# Side-chain chemistry at the interface of a minibinder and a DUF59 protein

The target is a DUF59 domain-containing protein from Bacteroidota, and its sequence here may represent a single domain. Its binding site brings together loops, a short helical region and the C-terminal tail.

Target sequence: MIEPKSDIEKDILLALQQVFDPEIPVNIYELGLIYGLEVDKANNVLVTMTLTSPNCPAADQLVEDVKSAVEDVPKVADVDIKIVFEPEWSMKMMSEAALLELGML

The starting design is a minibinder of 92 residues: DYEELDEKLVEIYIEYILNEKTVKELIEILEERFGDDLKAWKRRRTIYYKYLRAIERLKEEGDEYDEEDLEIAIKRTKKLIEFVEKKIEENQ

Predicted starting complex, target first:
């Protein structure tokens, strides 16, 4: 789990917790999909994230949902979403709370 | 519930129930975590029945999984359900 280093990063991570994966009914932060968060001096945001599988048919909608959620955070300027597949996502990246809720702990 | 679990979630559960922990280990964790919380036990019952139904359907279709692996997953899930049902009965 990445942790915020500033108030704006905290607000962004809270916004990401309102976005849910289309395949696994867990928000994408608790699911461990967020690999990086970069905010520059002008408050432009880069979210580096992965998918639970590389062939998720709802990937485009998820990316749009993430972009919209982050754009709605006060003081955020431009938002870019970078999808990566390394390291490959696994269930071990889920929070303990998510594992417990899904019956995997 | 009539809603189906996503194939990805079921795949993750099968891997977990086959390879990560024994039924005995899970029972010990559940007792420690849930204690007397009847709602927690009922929520766990619901998800286990959803997994059981999904795995039983996969076995009937006979396509992508080793049938013996599915039989083991079903057996282990049924044991967990039996335990959870006992805890629900005890806490009513």
């Amino acid at each position: 789990m990445i942790e915020p280093k500033s108030d704006i990063e905290k607000d962004i991570l809270l916004a990401l917790q309102q976005v849910f994966d289309p395949e696994i009914p867990v928000n994408i932060y608790e699911l461990g999909l967020i690999y990086g968060l970069e905010v520059d001096k002008a408050n432009n945001v880069l979210v580096t994230m992965t998918l639970t599988s590389p062939n998720c048919p709802a990937a485009d909608q998820l990316v749009e949902d993430v972009k919209s959620a982050v754009e709605d955070v006060p003081k955020v300027a431009d938002v870019d979403i970078k999808i990566v597949f390394e390291p490959e996502w696994s269930m071990k990246m889920m929070s303990e709370a998510a594992l417990l809720e899904l019956g995997m702990l | 519930d009539y809603e189906e679990l996503d194939e990805k979630l079921v795949e993750i559960y099968i891997e977990y129930i086959l390879n990560e922990k024994t039924v005995k280990e899970l029972i010990e964790i559940l007792e420690e975590r849930f204690g007397d919380d009847l709602k927690a036990w009922k929520r766990r019952r619901t998800i286990y029945y959803k997994y059981l139904r999904a795995i039983e359907r996969l076995k009937e279709e006979g396509d992508e999984y080793d049938e013996e692996d599915l039989e083991i997953a079903i057996k282990r899930t049924k044991k967990l359900i039996e335990f959870v049902e006992k805890k629900i009965e005890e806490n009513q």

On the target, Glu23, Ile24, Pro25 and Thr52 lie in loops next to a largely hydrophobic surface formed by Trp89, Met91, Leu102 and Met104. The binder lays its first helix across these residues, reaches target Glu96 with its second, and meets the backbone between target Leu100 and Leu105 with its third.

Each step makes one or more replacements in the best design so far and is compared with it. All structures and effects on binding are computed, not measured.

## The target's loops and tail backbone

Step 1 introduces Asp6→Asn/Lys8→Leu/Tyr51→Ile, and predicted affinity is far lower. In the starting binder, Asp6 sits in the N-terminal loop near the like charge of target Glu23. Lys8, on the first helix, hydrogen-bonds to the backbone of target Thr52, and Tyr51, on the third, to that of target Leu102. Leucine and isoleucine side chains cannot form such bonds, which may explain the loss, but the variant cannot be placed reliably on the target.

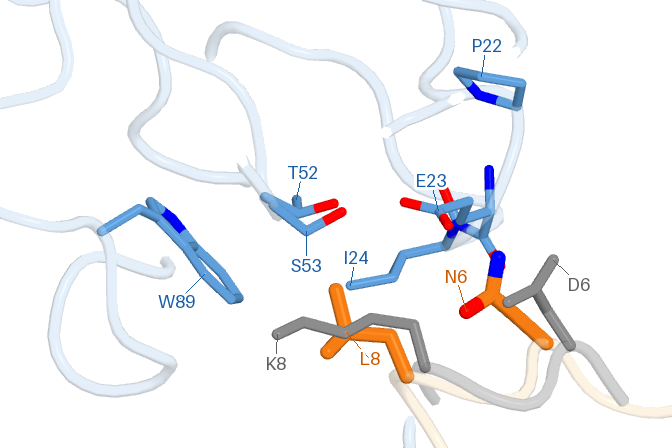
Lys8→Leu/Asp6→Asn overlaid on the earlier pose near target Glu23, Ile24 and Thr52, with old side chains gray, new ones orange and target residues blue. Each close-up shows one of several predicted models, with close polar atoms joined by dashes; a bond that most other predictions lack is treated as absent in the text.

In step 2, Tyr48→Met/Tyr51→Trp on the third helix gives much lower predicted affinity. Binder Tyr48 only grazes target Gly103, whereas Tyr51 both rests against target Leu102 and bonds to its backbone. Tryptophan remains aromatic but is bulkier and places its hydrogen-bond donor differently. A poor fit there is plausible, although no dependable structure is available to confirm it.

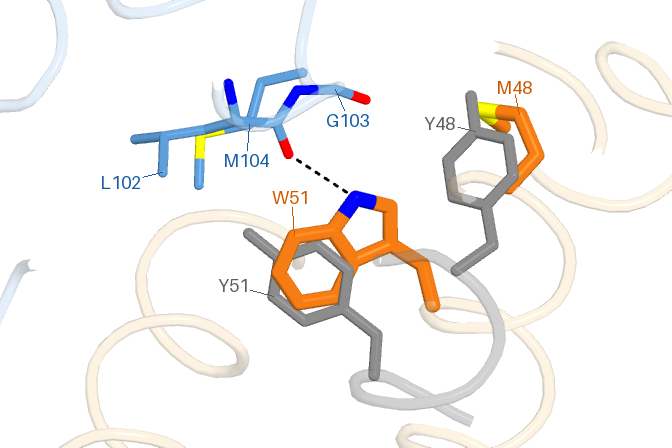
Tyr51→Trp/Tyr48→Met beside target Leu102, Gly103 and Met104.

Step 3 combines Arg44→Val/Tyr48→Met/Tyr51→Gln, and predicted affinity is again far lower. From the third helix, binder Arg44 hydrogen-bonds to the backbone of target Leu100 and Leu105, which a short, nonpolar valine cannot do. Glutamine keeps a polar group at position 51 but gives up the ring. The variant's binding arrangement is uncertain and the replacements' effects cannot be separated. The starting design stays in place.

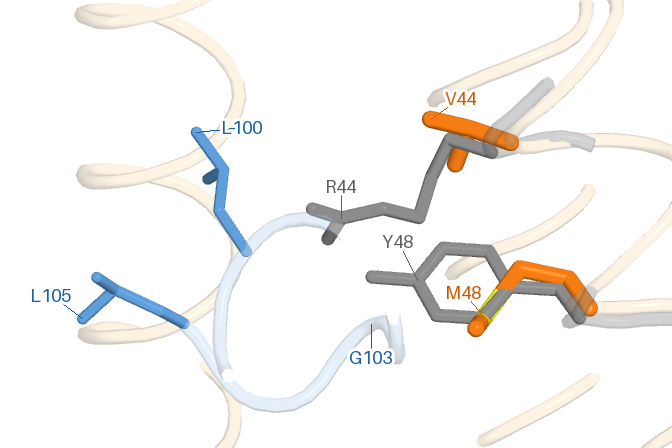
Arg44→Val/Tyr48→Met overlaid on the earlier pose, with target Leu100, Gly103 and Leu105.

## The hydrophobic surface around target Met91 and Met104

With Ile12→Leu/Leu26→Ile in step 4, predicted affinity is higher, and both replacements are carried forward. On the first helix, Leu12 meets the same target residues as isoleucine: Ile24, Trp89, Met91 and Met104. On the second, Ile26 now brushes target Leu105. Binder Tyr16 and Ile29 also gain packing against that leucine, and Leu9 against target Met104, while Tyr16 loses its bond to the Met104 backbone. Shifting the side-chain branches may let the surfaces settle more snugly, though neither replacement can be credited alone.

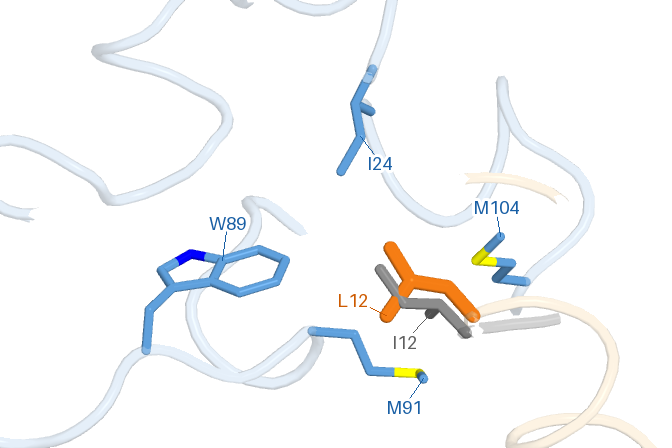
Ile12→Leu among target Ile24, Trp89, Met91 and Met104.

Step 5, Leu12→Tyr/Arg44→Ile, lowers predicted affinity. Tyr12 keeps target Met91 and Met104 but loses Ile24 and Trp89, and Ile44 lacks arginine's bond to the backbone of target Leu100. The binder shifts, gaining contacts along the target's tail while its Lys8 stops packing against target Glu23 and Ile24. Both an oversized ring and the missing bond could contribute.

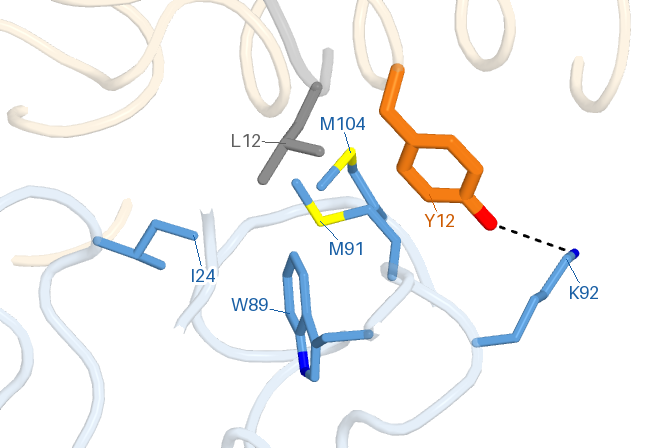
Leu12→Tyr with target Ile24, Trp89, Met91 and Met104.

Step 6 makes Tyr16→Phe/Arg33→Met, for which predicted affinity is much lower. Phenylalanine lacks the hydroxyl with which binder Tyr16 can bond to the backbone of target Leu105. Methionine removes the charge that pairs Arg33, on the second helix, with target Glu96. Either loss might matter, and the variant yields no trustworthy complex in which to distinguish them.

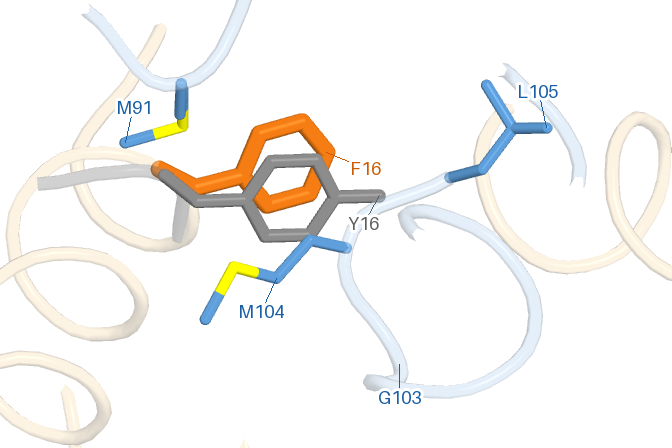
Tyr16→Phe overlaid on the earlier pose near target Met91, Met104 and Leu105.

Leu12→Trp stands alone in step 7 and leaves predicted affinity far lower. The indole retains all of leucine's partners and adds target Thr52 and Met94, but binder Asp6 loses contact with target Glu23, and Lys8 with target Ile24. The large ring probably displaces the neighbouring part of the binder. Together with the tyrosine variant, this suggests that position 12 has room for a medium-sized side chain, and that touching more residues need not mean fitting better.

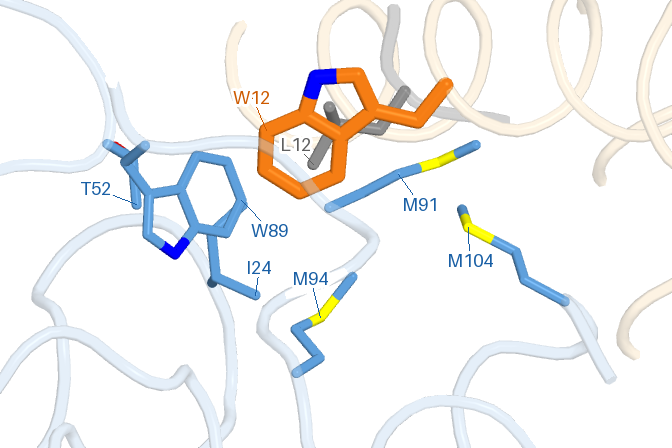
Leu12→Trp amid target Ile24, Thr52, Trp89, Met91, Met94 and Met104.

## The acidic residues and their neighbours

Step 8 brings in Asp1→Ser/Lys8→Arg/Tyr16→Phe. Predicted affinity is higher, making this the best design so far. Binder position 1 has no lasting target contact in either form. Arg8 reproduces lysine's packing on target Glu23, Ile24 and Thr52 and its bond to the Thr52 backbone, perhaps with better geometry from its broad guanidinium group. Phe16 still lies against target Met91, Met104 and Leu105 without tyrosine's hydrogen bond.

These contacts do not reveal the source of the gain. They do suggest that the hydroxyl is dispensable, which makes the loss of binder Arg33 the likelier cause of the result in step 6.

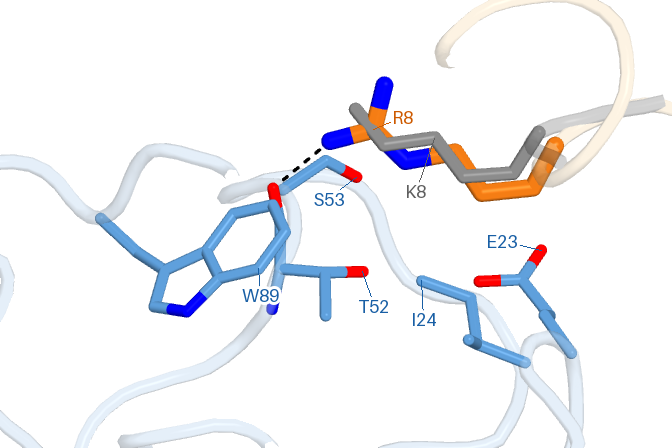
Lys8→Arg beside target Glu23, Ile24 and Thr52.

In step 9, Leu9→Ala results in lower predicted affinity. From the first helix, leucine spans target Pro25, Leu102 and Met104, whereas alanine only skims target Glu23 and Met104. Binder Arg8 also loses its packing on target Thr52. A methyl group appears too small to fill the space between the target's loop and tail, even though binder Tyr51 gains packing against target Leu102.

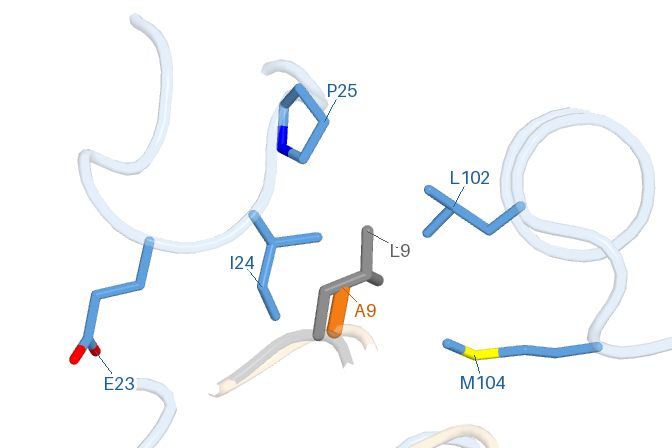
Leu9→Ala with target Glu23, Pro25, Leu102 and Met104.

Step 10 applies Arg8→Met/Glu15→Asp/Arg33→Glu, and predicted affinity is lower by a wide margin. Met8 gives up target Ile24 and the bond to the Thr52 backbone, and the shorter Asp15 on the first helix no longer reaches target Met91. Glu33 puts a negative charge beside target Glu96, turning a salt bridge into a likely repulsion. This agrees with step 6, although each replacement here removes something.

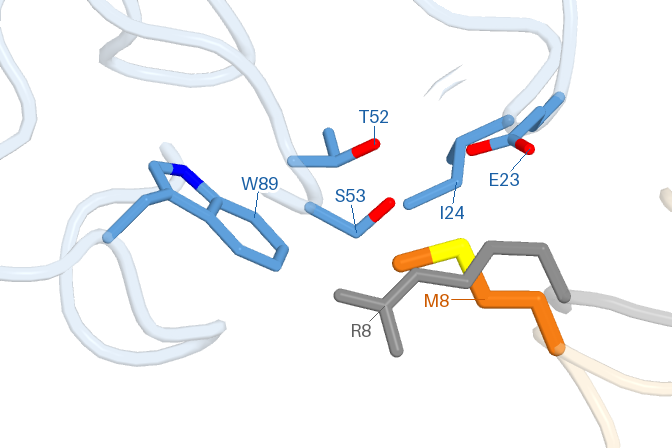
Arg8→Met near target Glu23, Ile24 and Thr52.

Ile47→Gln/Tyr51→Ile, in step 11, gives far lower predicted affinity. Binder Ile47 makes only glancing contact with the target, while Gln47 bonds to the backbone of target Leu102 and rests on Gly103. Ile51, however, loses tyrosine's bond to that same Leu102, and binder Asp6 and Arg8 lose packing at the target's loops. A bond supplied from one helical turn away apparently does not substitute for the tyrosine.

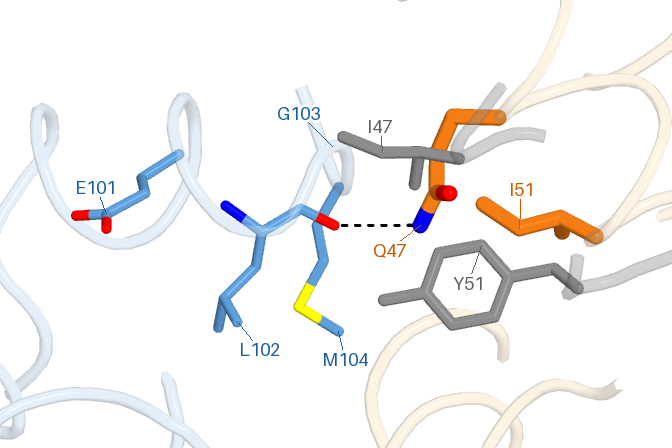
Ile47→Gln/Tyr51→Ile along target Glu101, Leu102, Gly103 and Met104.

Step 12 is the single replacement Asp6→Ser, and predicted affinity is higher. Aspartate holds a negative charge close to target Glu23. Serine stays against that residue, carries no charge and forms a hydrogen bond to its backbone. The gain belongs to this replacement, probably through both relief of repulsion and the new bond, and Ser6 is carried forward.

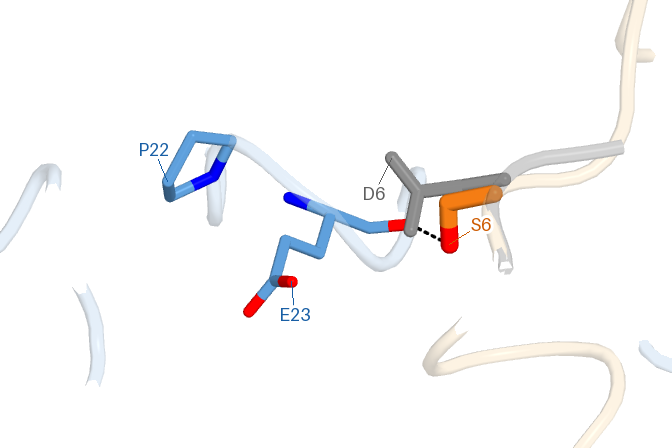
Asp6→Ser next to target Pro22 and Glu23.

## Around the target's C-terminus

Under Tyr2→Trp/Phe16→Tyr/Tyr51→Val in step 13, predicted affinity is much lower. Binder position 2 makes no steady contact with either side chain. Tyr16 keeps target Met91 and Met104 but loses Leu105, and Val51 neither bonds to target Leu102 nor holds any other contact. Since earlier designs tolerate Tyr16, the loss of Tyr51 is the stronger suspect, though it is not isolated.

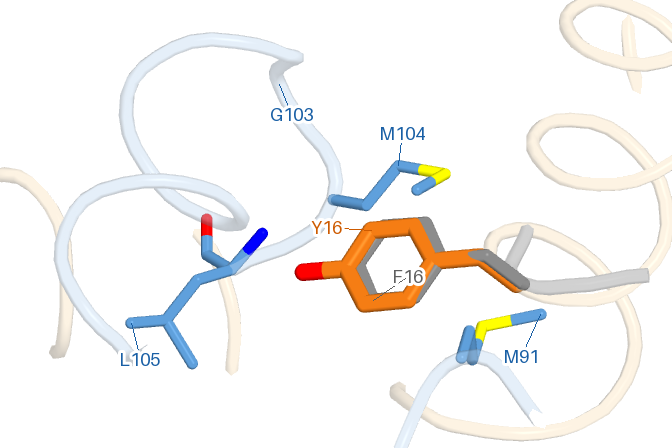
Phe16→Tyr beside target Met91, Met104 and Leu105.

Step 14 tries Arg44→Tyr, which leaves predicted affinity essentially unchanged. Tyrosine preserves the bond to the backbone of target Leu100 and packs against Leu100 and Gly103, but loses the bond to target Leu105. Binder Lys21 and Tyr48 gain backbone bonds to target Leu105 and Gly103, respectively, while binder Leu9 and Leu12 lose target Met104. Gains and losses seem to cancel, and Arg44 is retained.

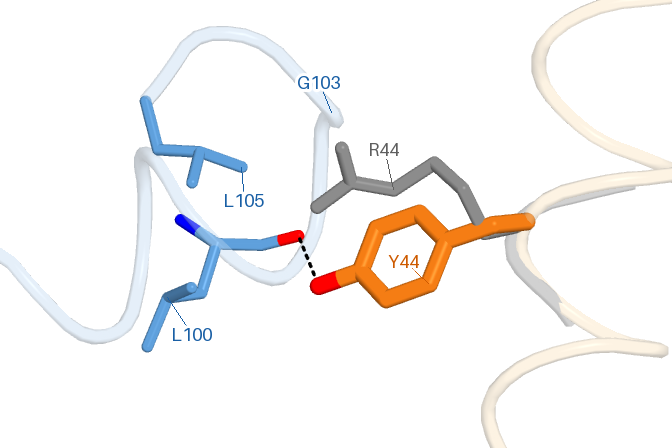
Arg44→Tyr with target Leu100, Gly103 and Leu105.

After Lys21→Asn in step 15, predicted affinity is about the same. Lysine, in the loop following the binder's first helix, only brushes target Leu105, and asparagine makes no persistent contact. Little appears to depend on this peripheral side chain, and the replacement is not kept.

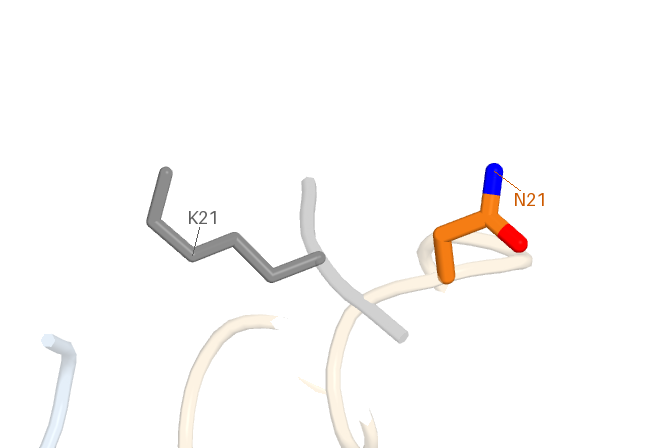
Lys21→Asn with the old binder overlaid on the new pose and no target residue close enough to draw.

## The first helix against the target's loops

Step 16 pairs Ser1→Met/Arg8→Met and lowers predicted affinity. Binder position 1 still has no stable partner on the target. Met8 lies against target Glu23 and Thr52, but lacks arginine's contact with target Ile24 and its bond to the Thr52 backbone. A long, flexible chain thus seems insufficient without a positively charged tip that donates hydrogen bonds, a reading consistent with steps 1 and 10.

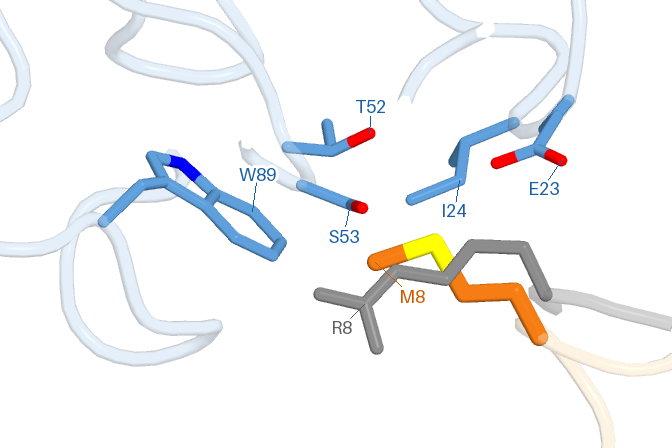
Arg8→Met alongside target Glu23, Ile24 and Thr52.

In step 17, Leu9→Trp/Glu15→Leu gives lower predicted affinity. Trp9 keeps target Pro25 and Leu102 but loses Met104, which binder Tyr13 now touches. Leu15 rests on target Met91 as glutamate does. Taken with the alanine variant, this suggests that position 9 suits an intermediate size, although the change at position 15 may also contribute.

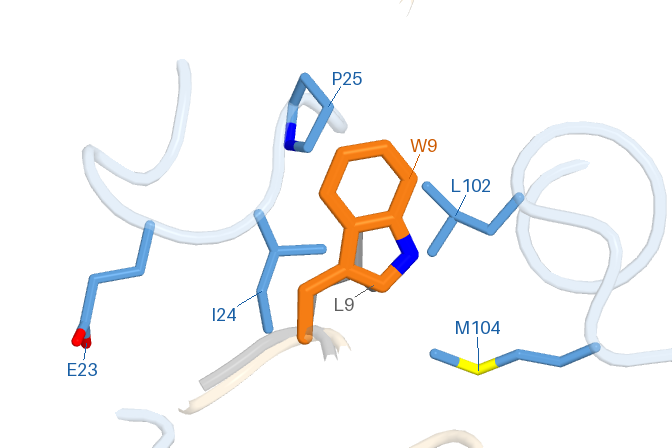
Leu9→Trp among target Pro25, Leu102 and Met104.

## The interface as a whole

The best design overall is the one from step 12, with far higher predicted affinity than the start and a confidently modelled interface. It carries Asp1→Ser/Asp6→Ser/Lys8→Arg/Ile12→Leu/Tyr16→Phe/Leu26→Ile.

Final sequence: SYEELSERLVELYIEFILNEKTVKEIIEILEERFGDDLKAWKRRRTIYYKYLRAIERLKEEGDEYDEEDLEIAIKRTKKLIEFVEKKIEENQ

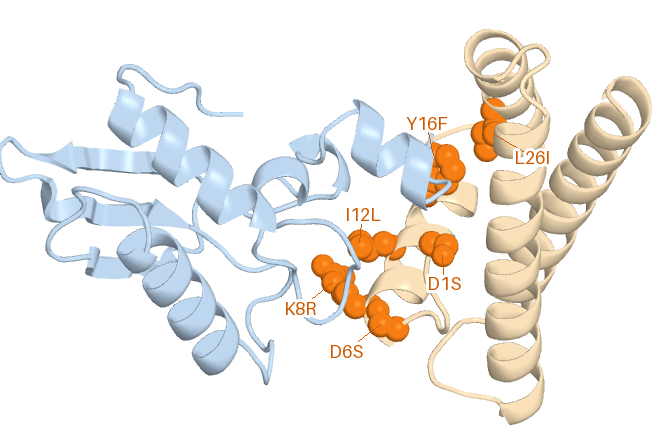
The final complex, with the target pale blue, the binder pale orange and side chains that differ from the start as orange spheres.

The predictions favor a closely fitted hydrophobic centre on the binder's first helix: leucine at position 9 against target Pro25, Leu102 and Met104, leucine at 12 against target Ile24, Trp89, Met91 and Met104, and phenylalanine at 16 against target Met91 and the tail. Binder Ile29 and Phe34 extend this packing to target Leu105 and Leu100, and binder Glu20 pairs with target Lys92, though these binder positions are never varied.

Around this centre, they favor polar groups matched to the target's backbone and charges. These are a small, neutral serine at position 6 beside target Glu23, a long cationic donor at 8 for target Thr52, and arginine at 33 opposite target Glu96. On the third helix, arginine or tyrosine at 44 reaches the backbone of target Leu100, and tyrosine at 51 reaches that of target Leu102. The evidence for positions 8, 16, 33 and 51 comes only from combined replacements.

The predictions disfavor acidic side chains facing target Glu23 or Glu96, large aromatic rings at binder position 12, a very small or possibly a very large residue at 9, and aliphatic side chains in place of those that hydrogen-bond to the target's backbone.